The binder covers a mostly helical face of ParE, a plasmid stabilization system protein from Mucilaginibacter. Hydrophobic side chains from the helices and a neighbouring strand form the middle of this surface, with charged residues around the rim.

Target sequence: MIYEVIFRLKAEKDLEDIQDYYNKTLPILTDKFFLEFFGTMKFVEREPQLFQIRYQSIRIAPLYQFPYGIHYKEAKNKIIVYRVLHTKRYFK

The binder is a nanobody, numbered sequentially along its chain, and starts as: QVQLVESGGGLVQPGGRLRLSCAASGFTSSIRYVQWYRQSPGTERELVAAILWSGSSTDYGDSVKGRFTISRDNAKTTVYLEMNSLKPEDTATYYCSAWVGTRRYWGRGTQVTVSS

This is the structural model for those sequences.
């Protein structure tokens, strides 16, 4: 089963900021980031319990090539992505 | 509003080929990632192929690797799935999915039937 995924506004902003950051640094990194991001979302949307709960009800799916994690919660039939944060910002 | 329209499905003999199309329209945000999924009755929806909209990276399910090719046409905002060496096991409803901004959209599907 593939869960419906909803991004909170802060998570959308996080992704825009990440895109802007890598586009200014080296645009090929933007492509590589989103490739891994969507690859990781594939696991989150099919097996949301694969990643451990890290605080309260929030799970973090880590990216491996980039220092970011996807902060999300499972709610009934949906995945709610709250943040996409740099590893140094996880608990903000 | 965003619409994804699949076409190109049909009945084909084993060993045959088909080309599926997914035409995207009505988007106000950039298309980021486009996927083909398939589903047979009584099974879970399975990823077939994916392409990053930049066109630089593709991914394939193990059962179709080497036989199927995903590609895109920027001018037409269309994604294709070239299916070669079709097998009865490829019989399914094929769905296009696209991430536009942070929202995921699905097409209604197109039927592919591989039978003698």
């Amino acid at each position: 089963m593939i869960y419906e995924v909803i991004f909170r506004l802060k998570a959308e902003k996080d992704l825009e900021d990440i895109q802007d950051y890598y586009n200014k640094t080296l645009p090929i990194l933007t492509d590589k980031f989103f490739l891994e991001f969507f690859g990781t979302m594939k696991f989150v949307e099919r097996e949301p319990q694969l990643f451990q709960i890290r605080y309260q009800s929030i799970r973090i799916a880590p990216l491996y090539q980039f220092p970011y994690g996807i902060h999300y919660k499972e709610a009934k039939n949906k995945i709610i992505v709250y943040r996409v944060l740099h590893t140094k910002r996880y608990f903000k | 509003q965003v619409q994804l329209v699949e076409s190109g499905g049909g009945l084909v003999q084993p060993g045959g080929r088909l080309r599926l199309s997914c035409a995207a329209s009505g988007f106000t945000s950039s298309i980021r990632y486009v996927q083909w999924y398939r589903q047979s009755p009584g099974t879970e929806r399975e990823l077939v192929a994916a392409i990053l909209w930049s066109g630089s990276s593709t991914d394939y399910g193990d059962s179709v690797k080497g036989r199927f090719t995903i590609s895109r046409d920027n001018a037409k905002t269309t994604v294709y799935l070239e299916m070669n060496s079709l097998k009865p096991e490829d019989t399914a409803t094929y769905y296009c999915s696209a991430w536009v901004g942070t929202r995921r959209y699905w097409g209604r599907g197109t039927q592919v039937t591989v039978s003698s």

All structures here are models, and every effect on binding is a computed estimate that no experiment has tested.

The first candidate combines L52T in CDR2 with T102V in CDR3. L52 rests on the target's D31 and F34, while T102 lies against F7 and E12 and hydrogen-bonds to the latter. The pair comes out behind the start in the prediction. T52 touches L35 instead, and V102, lacking a hydroxyl, only grazes E12 and L15. Either loss could be responsible.

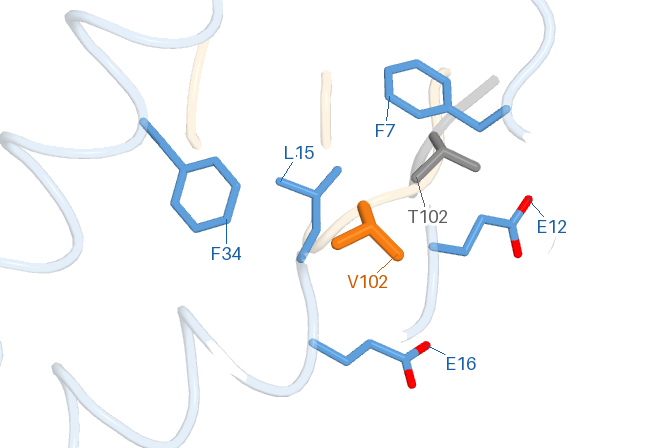
T102V near the target's F7, E12 and L15, with the old side chain gray, the new one orange and target residues blue. Dashes in these pictures mark polar contacts in a single prediction; the discussion ignores those that don't recur across predictions.

Next come L47E in the framework, where leucine leans on the target's K42, and R104N in CDR3, where arginine forms a salt bridge with the target's E45. The prediction puts this candidate behind, with no dependable pose. Losing the bridge is a plausible cause, but the edits cannot be separated.

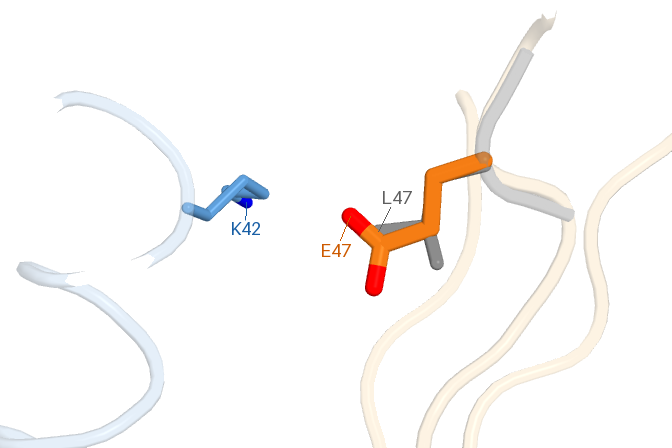
L47E beside the target's K42, with the variant laid onto the earlier pose.

L47N alone replaces the same leucine against K42. It comes out ahead in the prediction and becomes the running best. Asparagine hydrogen-bonds to the lysine, suggesting that a neutral polar group suits this charged rim.

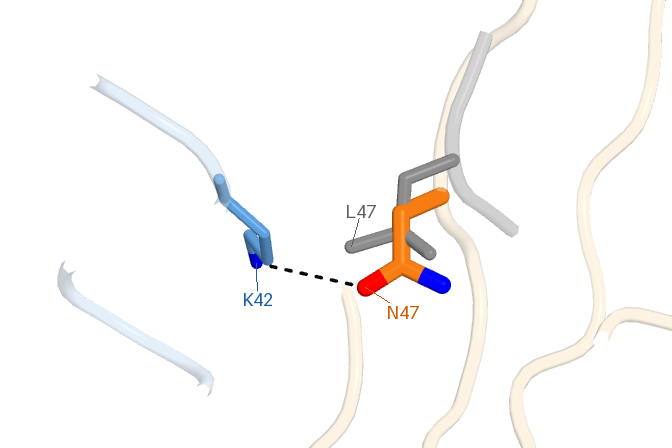
L47N beside the target's K42.

G55A changes a CDR2 glycine that brushes the target's D31, and R104L removes the arginine paired with E45. Together they fall far behind in the prediction. Neither new residue keeps a steady contact, and the pose shifts. The binder's W99 gains the target's L15 and F37, but its E44 and R45 lose the target's R46, and L52 leaves F34.

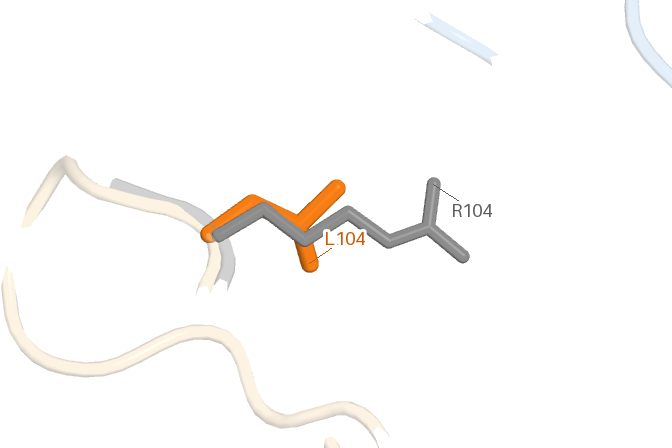
R104L, with the old binder laid onto the new pose and no target residue close enough to draw.

S54H and T102N replace a CDR2 serine hydrogen-bonded to the target's D31 and the threonine against F7 and E12. This candidate is predicted to trail far behind. No reliable pose emerges, so contacts cannot explain the result.

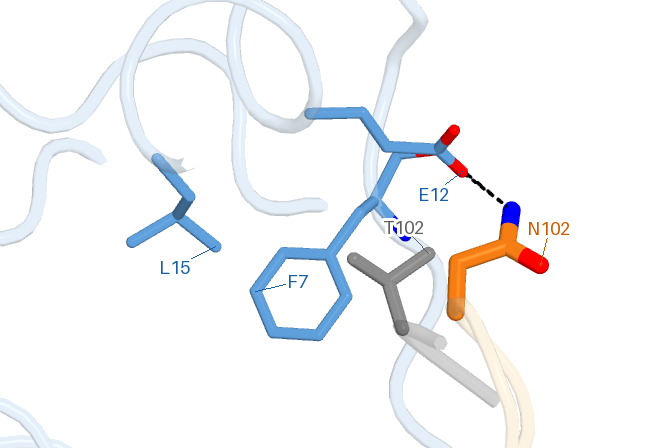
T102N with the target's F7, E12 and L15.

L52I alters the leucine that, in the running best, touches the target's D31, F34 and L35. The prediction is about level, and leucine stays. Isoleucine meets the same residues, so the site seems to tolerate different branching at the same size.

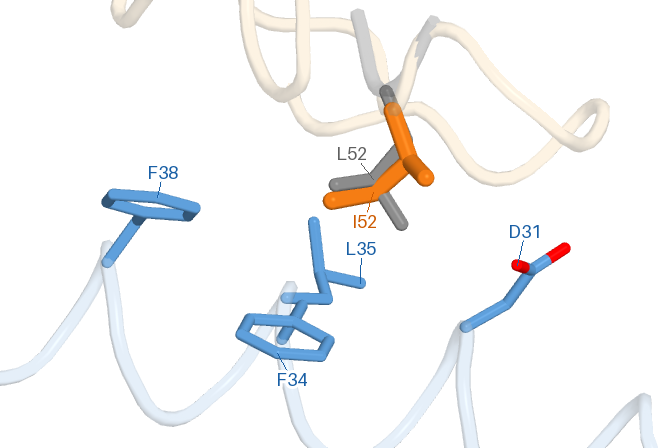
L52I with the target's D31, F34, L35 and F38.

L52F enlarges that leucine, while W99L shrinks the CDR3 tryptophan lying across the target's V5, F7 and F38. The combination lands far behind in the prediction, without a trustworthy pose. Leucine probably covers too little of the tryptophan's patch, though phenylalanine may also crowd its site.

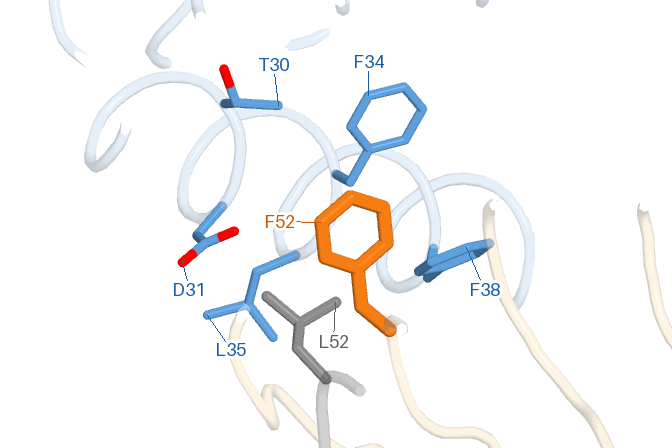
L52F among the target's T30, D31, F34, L35 and F38.

With L52S, the leucine against D31, F34 and L35 becomes a small polar residue. It comes out far behind in the prediction. Serine retains only D31, and new contacts from the binder's Y33 to L35 and E44 to M1 do not compensate. Position 52 appears to need some nonpolar bulk.

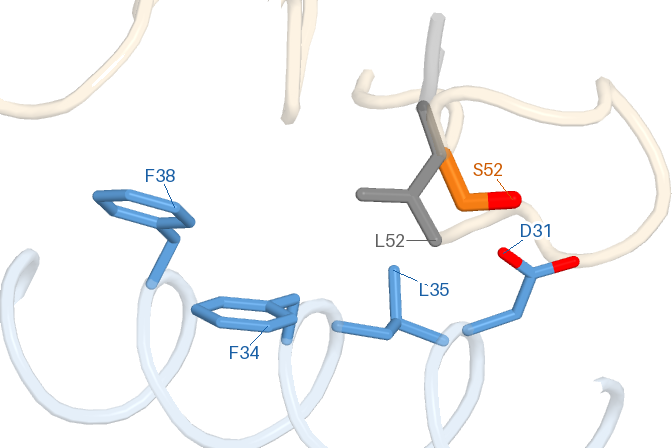
L52S with the target's D31, F34, L35 and F38.

Another candidate pairs S54H with R104Y, replacing the binder's partners for D31 and E45. The prediction places it far behind and settles on no convincing pose. Tyrosine cannot supply arginine's charge, but the histidine may contribute too.

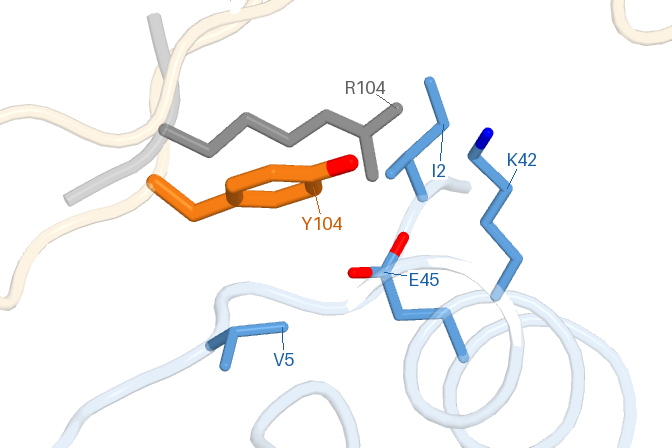
R104Y near the target's I2, V5, K42 and E45.

W99I and R104K change the tryptophan over V5, F7 and F38 and the arginine bridging to E45. Again the candidate is far behind in the prediction, with its pose uncertain. Keeping a positive charge is not enough here, perhaps because isoleucine cannot replace the broad ring, or because lysine lacks arginine's hydrogen-bonding geometry.

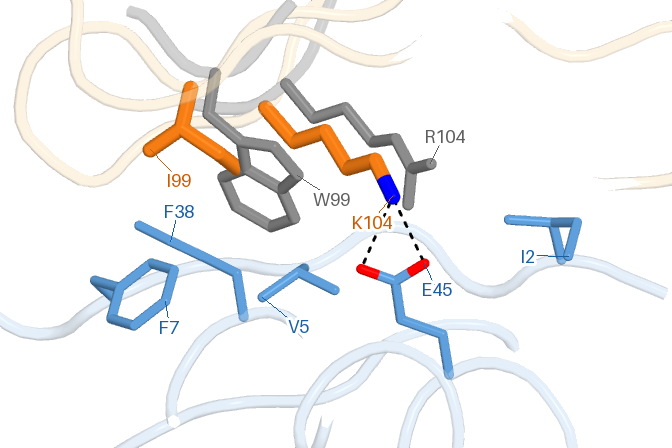
W99I and R104K with the target's I2, V5, F7, F38 and E45.

L52T returns, replacing the leucine on D31, F34 and L35, now alongside G101R at a CDR3 glycine with no steady contact. This pair comes out ahead in the prediction, and both edits join N47 in the running best. R101 forms salt bridges with the target's E12 and E16. T52 hydrogen-bonds to D31 and still touches L35, while the binder's S57 gains hydrogen bonds to D31. Threonine offers a methyl group that serine lacks, but since it trailed in another pairing, the new charge match is the likelier, though unisolated, source of the gain.

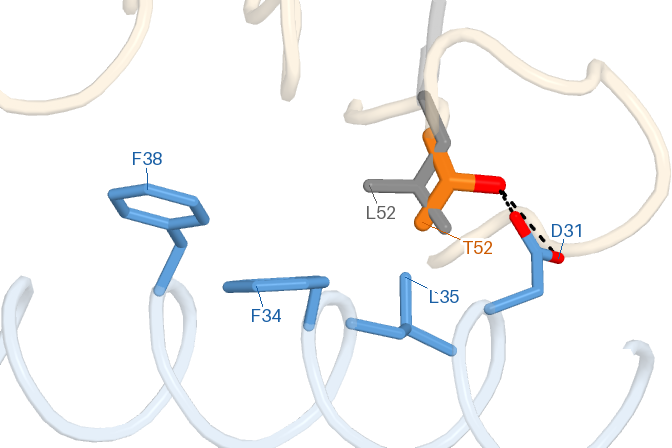
L52T with the target's D31, F34, L35 and F38.

T52R, W99I and R101Y then replace the threonine on D31 and L35, the tryptophan on the hydrophobic patch and the arginine between E12 and E16. In the prediction they drop far behind. The model finds no secure pose, and with so much disturbed, no single edit can be blamed.

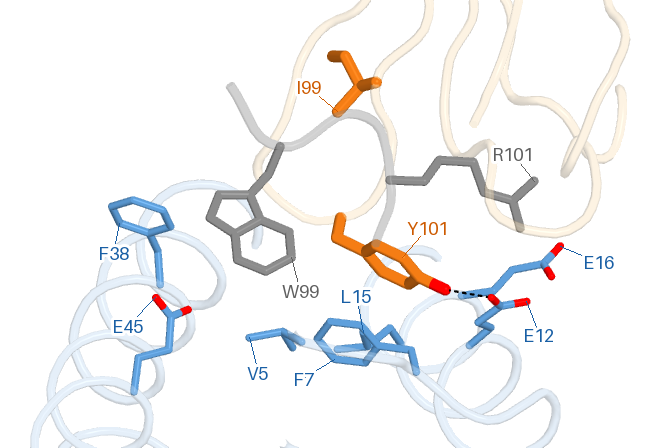
R101Y and W99I with the target's V5, F7, E12, L15, E16 and F38.

E46Q neutralizes a framework glutamate with no steady target contact, and W99L again replaces the ring over V5, F7 and F38. This candidate comes out far behind in the prediction and has no credible pose. Because the binder's E46 contributes little directly, suspicion falls mainly on losing tryptophan.

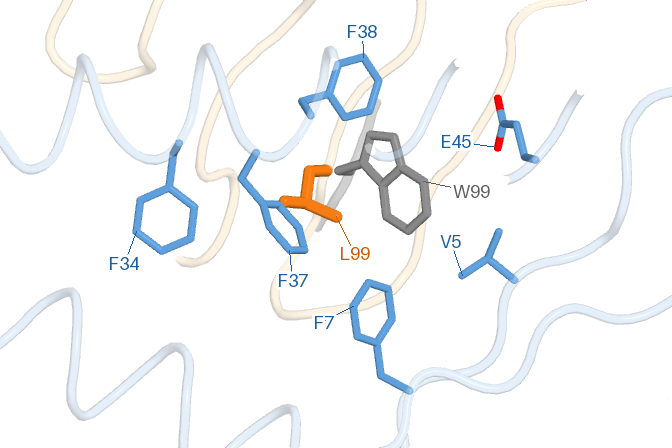
W99L with the target's V5, F7, F34, F37, F38 and E45.

R32W, S54G and T102V touch each of the CDRs. At this stage the binder's R32, in CDR1, bridges to E12 and lies on F34 and F38, S54 hydrogen-bonds to D31, and T102 rests on F7 and E12. The prediction puts the trio ahead, and it is carried into the running best. W32 spreads across L15, Q19, F34 and F38, G54 just skims D31, and V102 keeps threonine's contacts. T52 also reaches F34. A large ring plausibly suits this hydrophobic surface, and T102 had already lost its hydrogen bond, so valine may cost little here. Still, the credit belongs to the set.

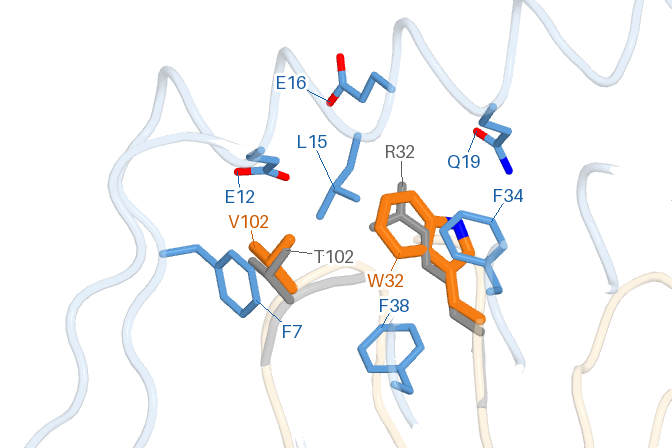
R32W and T102V with the target's F7, E12, L15, E16, Q19, F34 and F38.

T52Y and R101Y replace the threonine on D31, F34 and L35 and the arginine paired with E12 and E16. The result is far behind in the prediction. Y101 hydrogen-bonds to E16 and the backbone of E12 but cannot form salt bridges. Y52 loses L35 and the hydrogen bond to D31, and the binder's G55 and S57 lose their bonds to D31 too, suggesting that the ring displaces the loop.

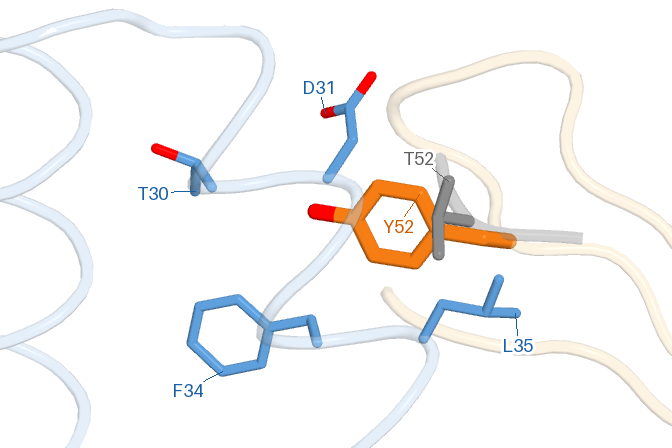
T52Y with the target's T30, D31, F34 and L35.

G54R and R104H change the glycine skimming D31 and the arginine bridging to E45. This candidate comes out behind in the prediction. R54 only grazes N23 and D31, and H104 makes no steady contact. The binder's Y37 loses its hydrogen bond to E45 and S57 loses those to D31, which apparently outweighs new bonds from W32 to Q19 and Y33 to K42.

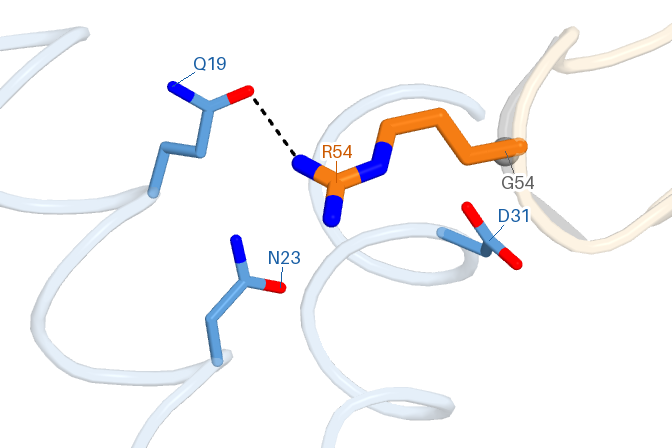
G54R near the target's Q19, N23 and D31.

The best design overall carries R32W, L47N, L52T, S54G, G101R and T102V. It comes out far ahead of the start in the prediction, with a confidently modelled interface.

Final sequence: QVQLVESGGGLVQPGGRLRLSCAASGFTSSIWYVQWYRQSPGTERENVAAITWGGSSTDYGDSVKGRFTISRDNAKTTVYLEMNSLKPEDTATYYCSAWVRVRRYWGRGTQVTVSS

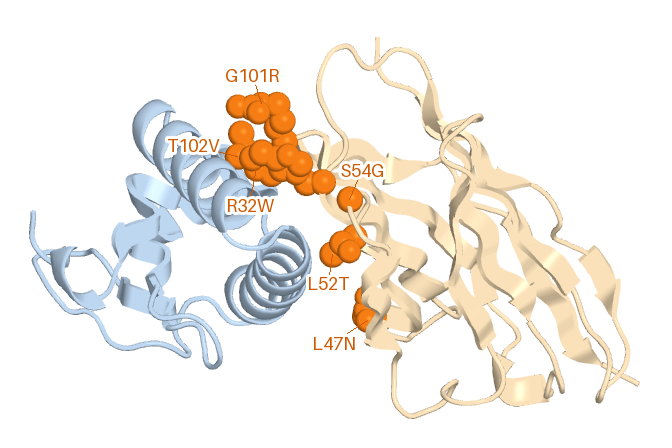
The final complex, with the target pale blue, the binder pale orange and side chains that differ from the start as orange spheres.

The predictions favor aromatic coverage of the target's hydrophobic middle: the binder's W99 over V5, F7 and F38, W32 over L15, F34 and F38, and Y33 on L35 and F38, with V102 beside F7. At the acidic rim they favor arginine, at 101 for the target's E12 and E16 and at 104 for its E45, which framework Y37 also engages. Asparagine at 47 suits K42, although its hydrogen bond gives way to simple contact in the final model. Around the target's D31, they favor a compact CDR2 that offers hydrogen bonds, with threonine, leucine or isoleucine at 52 and a small residue at 54.

The predictions argue against serine at 52, the one clearly unfavorable edit tested alone. Bulky residues at 52 or 54, smaller ones at 99, and replacements of either arginine also look worth avoiding, though that evidence comes entirely from combined edits.